# Side-chain swaps in a minibinder for ribonuclease P protein

The target is the ribonuclease P protein component from Tissierellia.

Target sequence: MEKKYRIKKNLEFKRLYERSKRFYNRDFKILVSDNIFDYPRFGFTLTRKFGKANKRNRVRRLLKEIIRLNIDKFENGKDYIISPKSHTIEYEYKDLENSLMHIINISKRNK

Starting binder: SDEAVKELFKKAQEKYNMEVFMWGDDDEEESGEQLREKMMMMIMALESEADRKELFRQFMEALDQ

The two are predicted to dock like this:
């Protein structure tokens, strides 16, 4: 039982690794993968080279708020991995929002 | 095992200077499943294909231990 469950999990990770789609704009890399749910899920990556911890935490908070306020624009059944590029550490909410929603819209056109 | 994955994640996080977090996990203890998902996020976020392939290989090995 436990071994059978592990085999299923490993296959899911291999599929995710092989089938994720990458999208880029000036400010973001995003990876979009199918999930088994009927709602979107979100993950974020920030390198420590992005900036100091307080500035990284600020960008983390901004990204969470952008997603909360724009949740209807994300596709159900998709996992999103959102990786802002380092120059965005200086961005204000509106600029970060415009750029993130831009790349999200691109990802929807390339279904 | 979860222990092997945890050790791999810590090493990779240090090696690649990367923070990974999920929306909505601020209030919960990190489960083994959450850790495995974070590990995949880190792998996919690496820019180098060689680094992605090697870390993925190590991750699959850690899962089987």
């Amino acid at each position: 039982m436990e071994k059978k469950y592990r085999i299923k999990k490993n296959l899911e990770f291999k599929r995710l690794y092989e089938r994720s789609k990458r999208f880029y704009n000036r400010d973001f890399k995003i990876l979009v993968s199918d999930n088994i749910f009927d709602y979107p899920r979100f993950g974020f990556t920030l390198t420590r080279k992005f900036g100091k911890a307080n500035k990284r935490n600020r960008v983390r908070r901004l990204l969470k708020e952008i997603i909360r306020l724009n949740i209807d624009k994300f596709e159900n059944g998709k996992d999103y991995i959102i990786s802002p590029k380092s120059h965005t550490i200086e961005y204000e909410y509106k600029d970060l929002e415009n750029s993130l929603m831009h790349i999200i819209n691109i990802s929807k056109r390339n279904k | 095992s979860d222990e092997a994955v945890k050790e791999l994640f810590k090493k990779a996080q240090e090696k690649y200077n990367m923070e990974v977090f999920m929306w909505g996990d601020d209030d919960e203890e990190e489960s083994g499943e959450q850790l495995r998902e974070k590990m995949m996020m880190m792998i996919m976020a690496l820019e180098s294909e060689a680094d992605r392939k090697e870390l993925f290989r190590q991750f699959m090995e850690a899962l089987d231990q």

All structures and changes in binding described here come from calculation, not measurement.

## Trial 1: F21M

In the starting design, the first template, binder Phe21 pairs its backbone with target Phe44 and packs against Phe44, Leu46, Arg60 and Lys64. What does F21M do?

Result: Predicted affinity decreases, and the template stays. Met21 keeps the backbone hydrogen bond but loses the packing, suggesting that this site prefers a broad ring to a flexible chain.

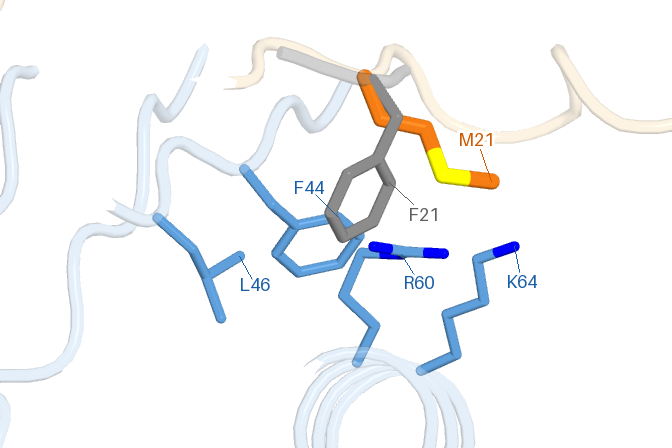
F21M beside target Phe44, Leu46, Arg60 and Lys64, with the old side chain gray, the new one orange and target residues blue. Each close-up shows one of several predicted models, with close polar atoms joined by dashes; the discussion ignores those that don't recur across predictions.

## Trial 2: F21Y and E47W

Binder Phe21 lies against target Phe44 and Leu46, while loop residue Glu47 forms a salt bridge with target Lys29. How do F21Y and E47W fare together?

Result: The pair is predicted to be tolerated but is not adopted. Tyr21 retains most of the ring's packing, and Trp47 trades the salt bridge for contact with target Tyr24, possibly an even exchange.

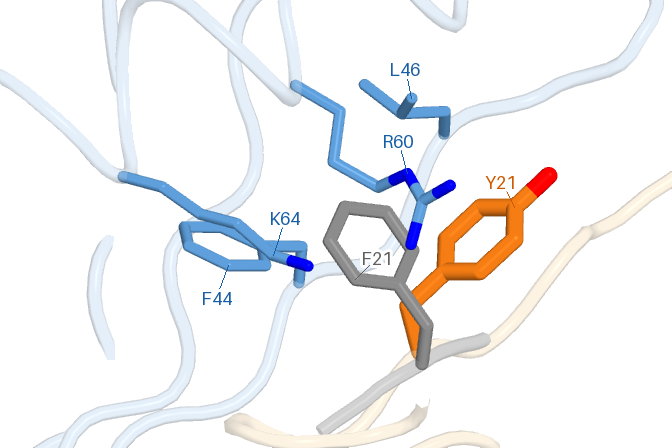
F21Y with target Phe44, Leu46, Arg60 and Lys64.

## Trial 3: F21Y and W23Y

Binder Trp23, in the loop after Phe21, hydrogen-bonds to the backbone of target Phe42 and touches Phe42, Lys64, Ile67, Arg68 and Ile71. What if W23Y accompanies F21Y?

Result: The calculation favors this pair, which becomes the template. Tyr21 packs as in trial 2. Tyr23 keeps the backbone bond, leaves target Arg68 and Ile71, and reaches Phe44. The smaller ring may fit better, though neither swap is tested alone.

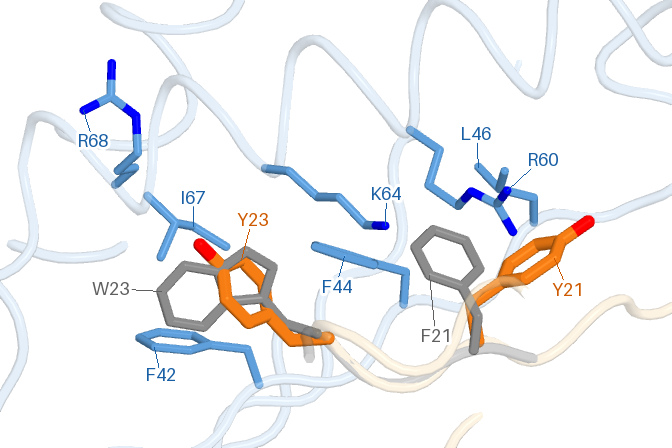
W23Y and F21Y among target Phe42, Phe44, Leu46, Arg60, Lys64 and Ile67.

## Trial 4: E14Q, Y21L and A45E

Binder Glu14 grazes target Arg48, Tyr21 covers target Phe44 and Leu46, and Ala45 sits against target Thr45, its backbone bonded to Lys29. What follows from E14Q, Y21L and A45E?

Result: A large loss is predicted, with no reliable bound arrangement. Removing the ring or crowding a charge into position 45 could be responsible, but the swaps cannot be separated.

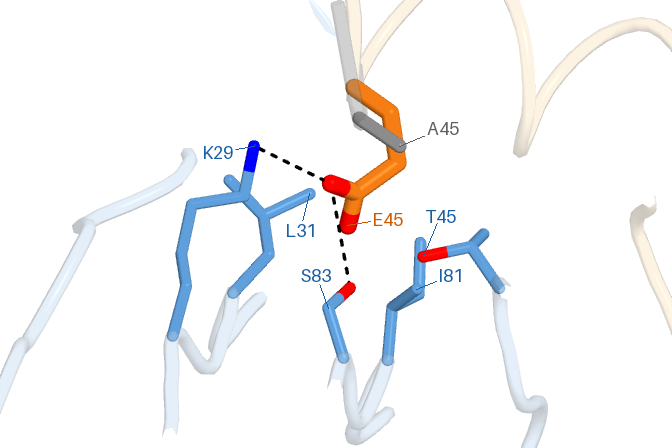
A45E near target Lys29, Leu31, Thr45, Ile81 and Ser83.

## Trial 5: M60A

Met60, on the binder's third helix, rests on target Asn10, Phe13 and Lys14. Does shortening it with M60A matter?

Result: Predicted affinity hardly moves, and the template keeps Met60. Ala60 only brushes Asn10, so the lost packing seems dispensable, or is offset by new hydrogen bonds elsewhere.

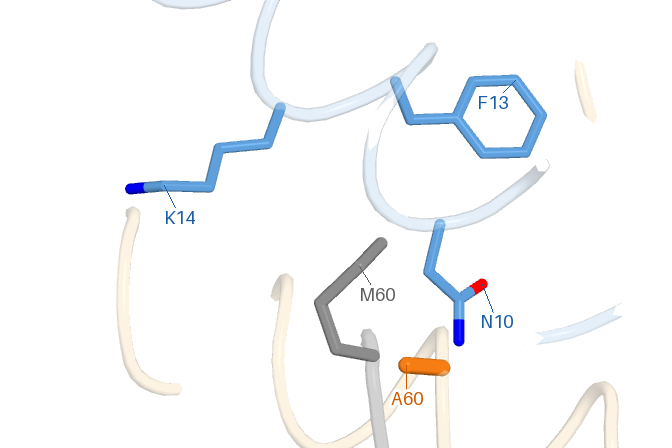
M60A facing target Asn10, Phe13 and Lys14.

## Trial 6: L35N

Leu35, on the binder's second helix, has no lasting contact with the target. What is the effect of L35N?

Result: The swap is expected to hurt and is dropped. Asn35 makes no steady contact either, so the interface offers no explanation. Asparagine, a poor helix former, may weaken the binder's fold.

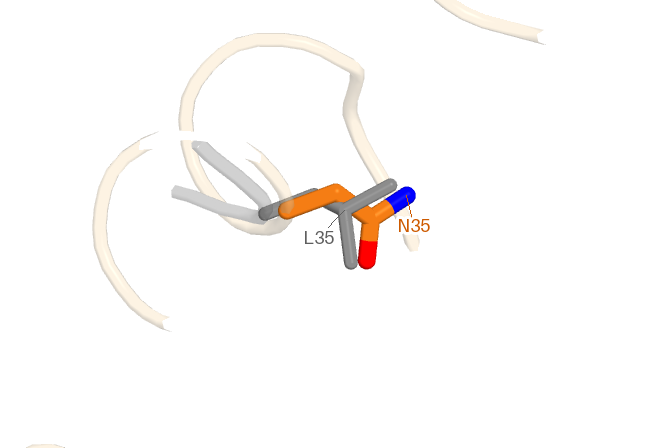
L35N, with no target residue close enough to draw.

## Trial 7: E19K and E47L

Binder Glu19 pairs its backbone with target Leu46 and forms a salt bridge with Arg48, while Glu47 bridges to target Lys29. What happens with E19K and E47L?

Result: The calculation strongly disfavors them and cannot place the binder with confidence. Lys19 would put a positive charge near target arginines, a plausible cause since Glu47 was replaceable in trial 2, but neither swap is isolated.

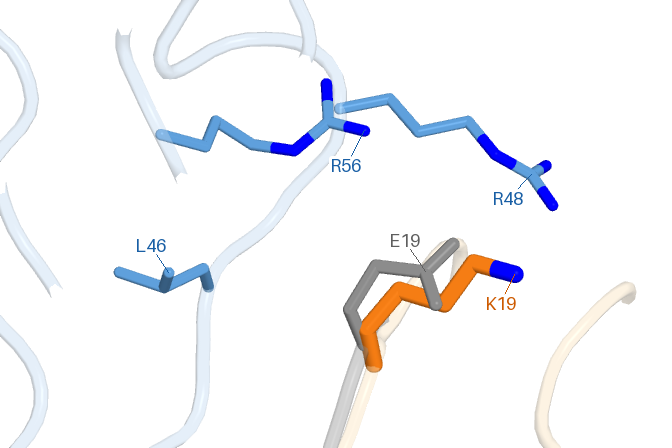
E19K near target Leu46, Arg48 and Arg56.

## Trial 8: M18E

Met18, on the binder's strand, packs against target Thr45. How does M18E fare?

Result: This single swap is predicted to be highly damaging, leaving no trustworthy complex. Although the target is rich in positive charge, this spot probably needs nonpolar packing, and a partly buried carboxylate would be costly.

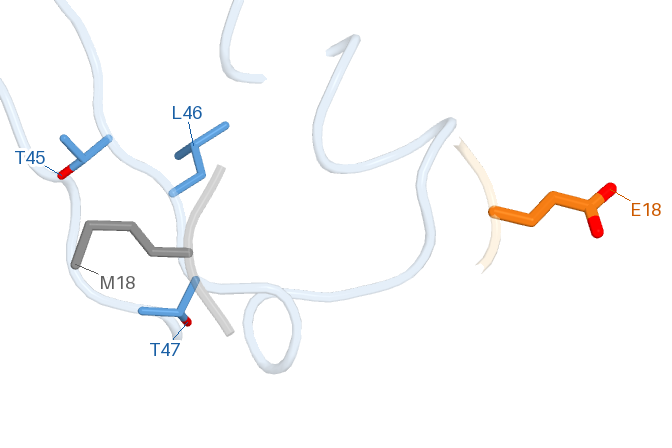
M18E, overlaid on the template's pose, with target Thr45, Leu46 and Thr47.

## Trial 9: M18F and Y23D

Binder Met18 touches target Thr45, and Tyr23 touches target Phe42, Phe44, Lys64 and Ile67. Where do M18F and Y23D lead?

Result: Predicted affinity decreases, so both are discarded. Phe18 shifts to target Thr47, and Asp23 retains only its backbone bond. Either the displaced contact or the missing ring could account for the loss.

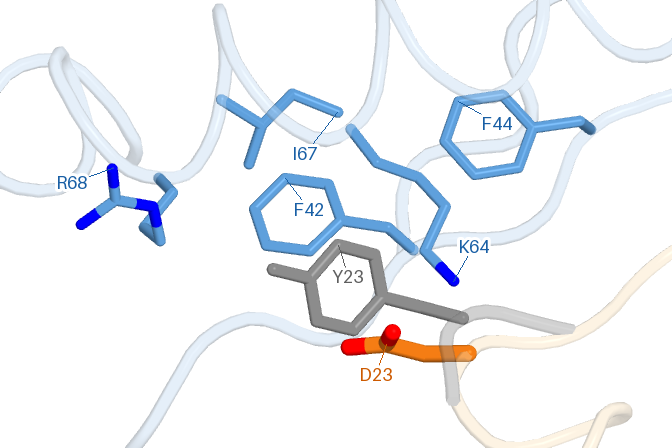
Y23D with target Phe42, Phe44, Lys64, Ile67 and Arg68.

## Trial 10: R36A and R52H

Binder Arg36 leans on target Phe13, while Arg52 lies near the like charge of target Arg22. What comes of R36A and R52H?

Result: The pair brings a predicted loss. Ala36 still touches Phe13 and His52 hydrogen-bonds to target Tyr17, but binder Glu47 loses its salt bridge to Lys29. Any relief from repulsion appears to be outweighed.

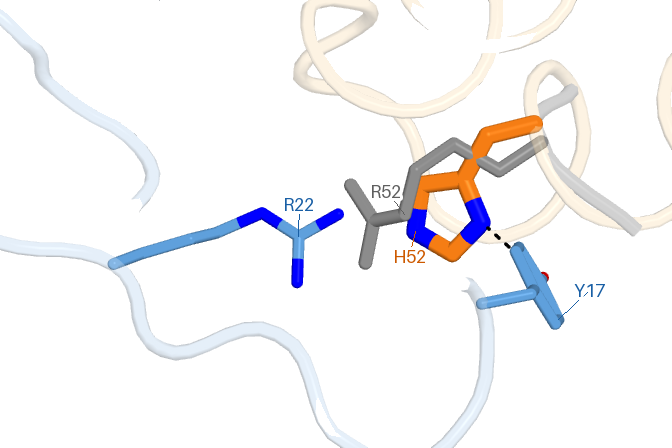
R52H beside target Tyr17 and Arg22.

## Trial 11: M18N and Y21E

Binder Met18 and Tyr21 cover the target strand from Phe44 to Leu46. How does the design respond to M18N and Y21E?

Result: Predicted affinity falls steeply, and no dependable pose emerges. Both swaps put small or charged polar groups where larger side chains packed, which probably undermines the strand pairing.

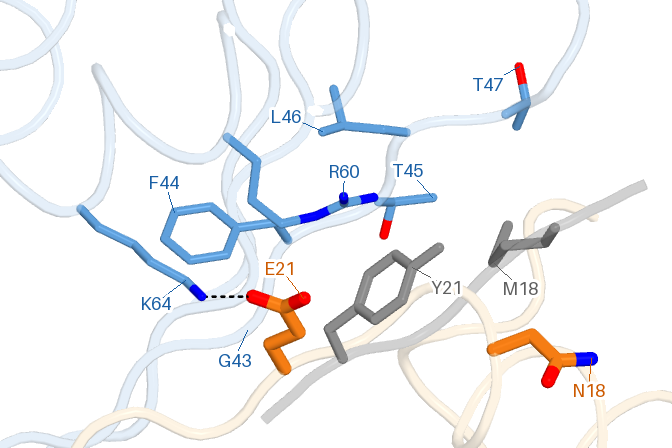
Y21E and M18N along target Phe44, Thr45, Leu46 and Thr47.

## Trial 12: M18E and Y21F

Binder Met18 meets target Thr45, and Tyr21 meets target Phe44, Leu46 and Arg60. What if M18E is combined with Y21F, which restores the original ring?

Result: The combination is expected to hurt badly, and the binder's placement is again uncertain. M18E did this alone in trial 8, and phenylalanine does not rescue it.

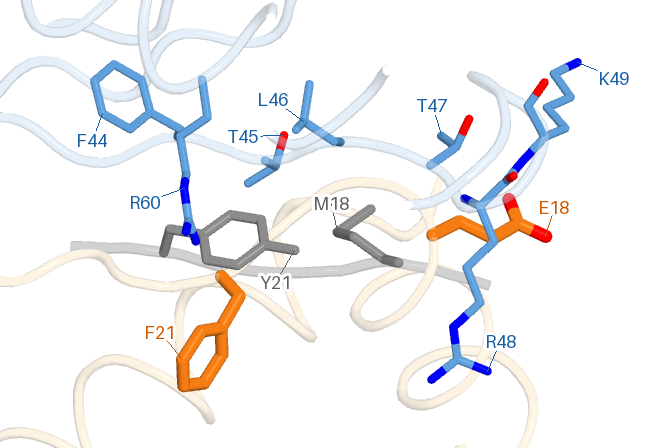
Y21F and M18E, overlaid on the template's pose, with target Phe44, Thr45, Leu46 and Arg60.

## Trial 13: A45T

Ala45, at the end of the binder's second helix, touches target Thr45 and makes a backbone hydrogen bond to Lys29. What does A45T change?

Result: It is predicted to be advantageous and joins the template. The new threonine keeps both contacts, while binder Asn17 and Glu47 gain hydrogen bonds to target Thr47 and Tyr24. A slightly larger side chain may seat the helix better, although those bonds also appeared without benefit in trial 5.

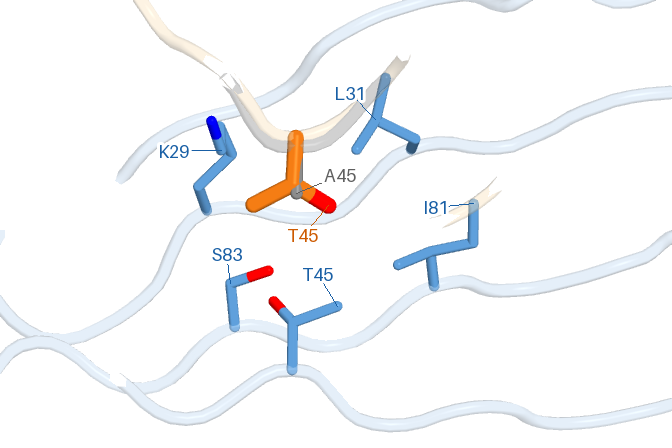
A45T near target Lys29, Leu31, Thr45, Ile81 and Ser83.

## Trial 14: E19W and L46Y

Binder Glu19 forms a salt bridge with target Arg48, and loop residue Leu46 skims target Arg22 and Lys29. What do E19W and L46Y bring?

Result: The calculation strongly disfavors the pair. Trp19 keeps the backbone bond and packs against target Thr47, Arg48 and Arg56, while Tyr46 hardly makes contact. The salt bridge and the hydrogen bonds gained in trial 13 disappear, suggesting that added bulk does not replace these polar links.

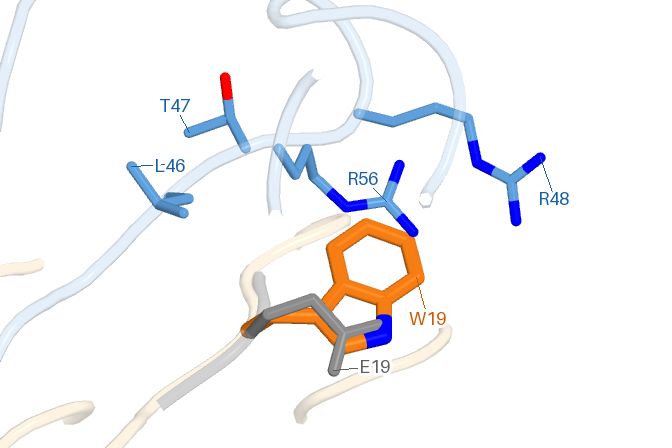
E19W with target Leu46, Thr47, Arg48 and Arg56.

## Trial 15: D51E

Asp51, on the binder's third helix, makes no steady target contact. Does D51E make a difference?

Result: The swap is predicted to be tolerated, and the template is unchanged. Glu51 keeps the charge and likewise stays clear of the target.

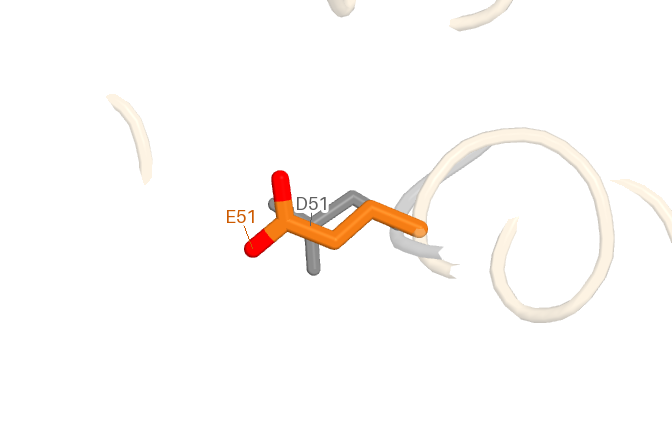
D51E, with no target residue within drawing range.

## Trial 16: M22G, S48E and D51E

Binder loop residue Met22 brushes target Phe42 and Gly43, while Ser48 and Asp51 lack steady contacts. What do M22G, S48E and D51E do together?

Result: Predicted affinity increases greatly, and all three enter the template. The swapped residues gain no contacts, but binder Tyr23 gives up its backbone bond, Phe44 and Lys64 to pack against target Arg41 and Gly43. Glycine may let the loop rearrange, and Glu48 may complement the target's positive charge. D51E alone changed little, and the other two swaps are not separated.

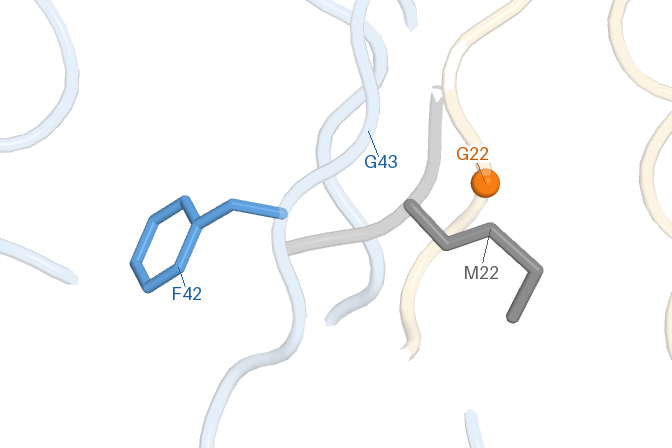
M22G beside target Phe42 and Gly43.

## The final design

The best design overall carries F21Y, M22G, W23Y, A45T, S48E and D51E, and is predicted to bind far better than the start.

Final sequence: SDEAVKELFKKAQEKYNMEVYGYGDDDEEESGEQLREKMMMMIMTLEEEAERKELFRQFMEALDQ

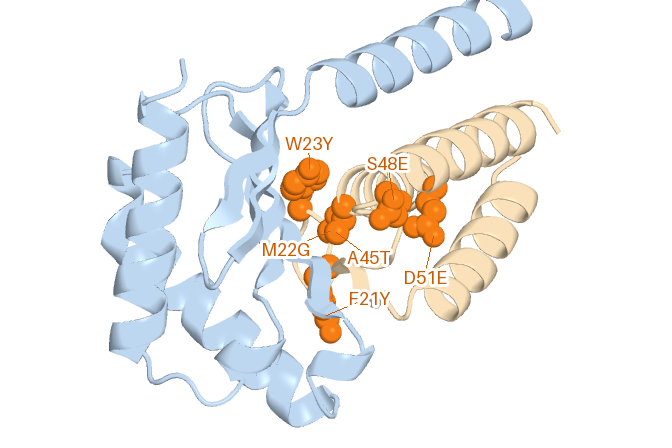
The whole final complex, with the target pale blue, the binder pale orange and the changed side chains as orange spheres.

## What this target wants

The predictions favor a binder strand paired with target Phe44 through Arg48, carrying methionine at 18, glutamate at 19 and an aromatic ring at 21. In the adjoining loop, the best model has glycine at 22 and tyrosine at 23.

On the helices, binder Met40, Ile43, Phe56 and Phe59 cover target Phe13 and Tyr17, though none is tested by a swap. Threonine is favored over alanine at 45, while Met60 appears dispensable. Binder Asp26, Glu33, Glu37, Glu47 and Asp64 form modelled salt bridges with the target's arginines and lysines.

The calculations argue against glutamate at 18, losing the ring at 21, and asparagine at 35, even though that position lies off the interface. Evidence from combined swaps also cautions against lysine or tryptophan at 19, aspartate at 23 and glutamate at 45.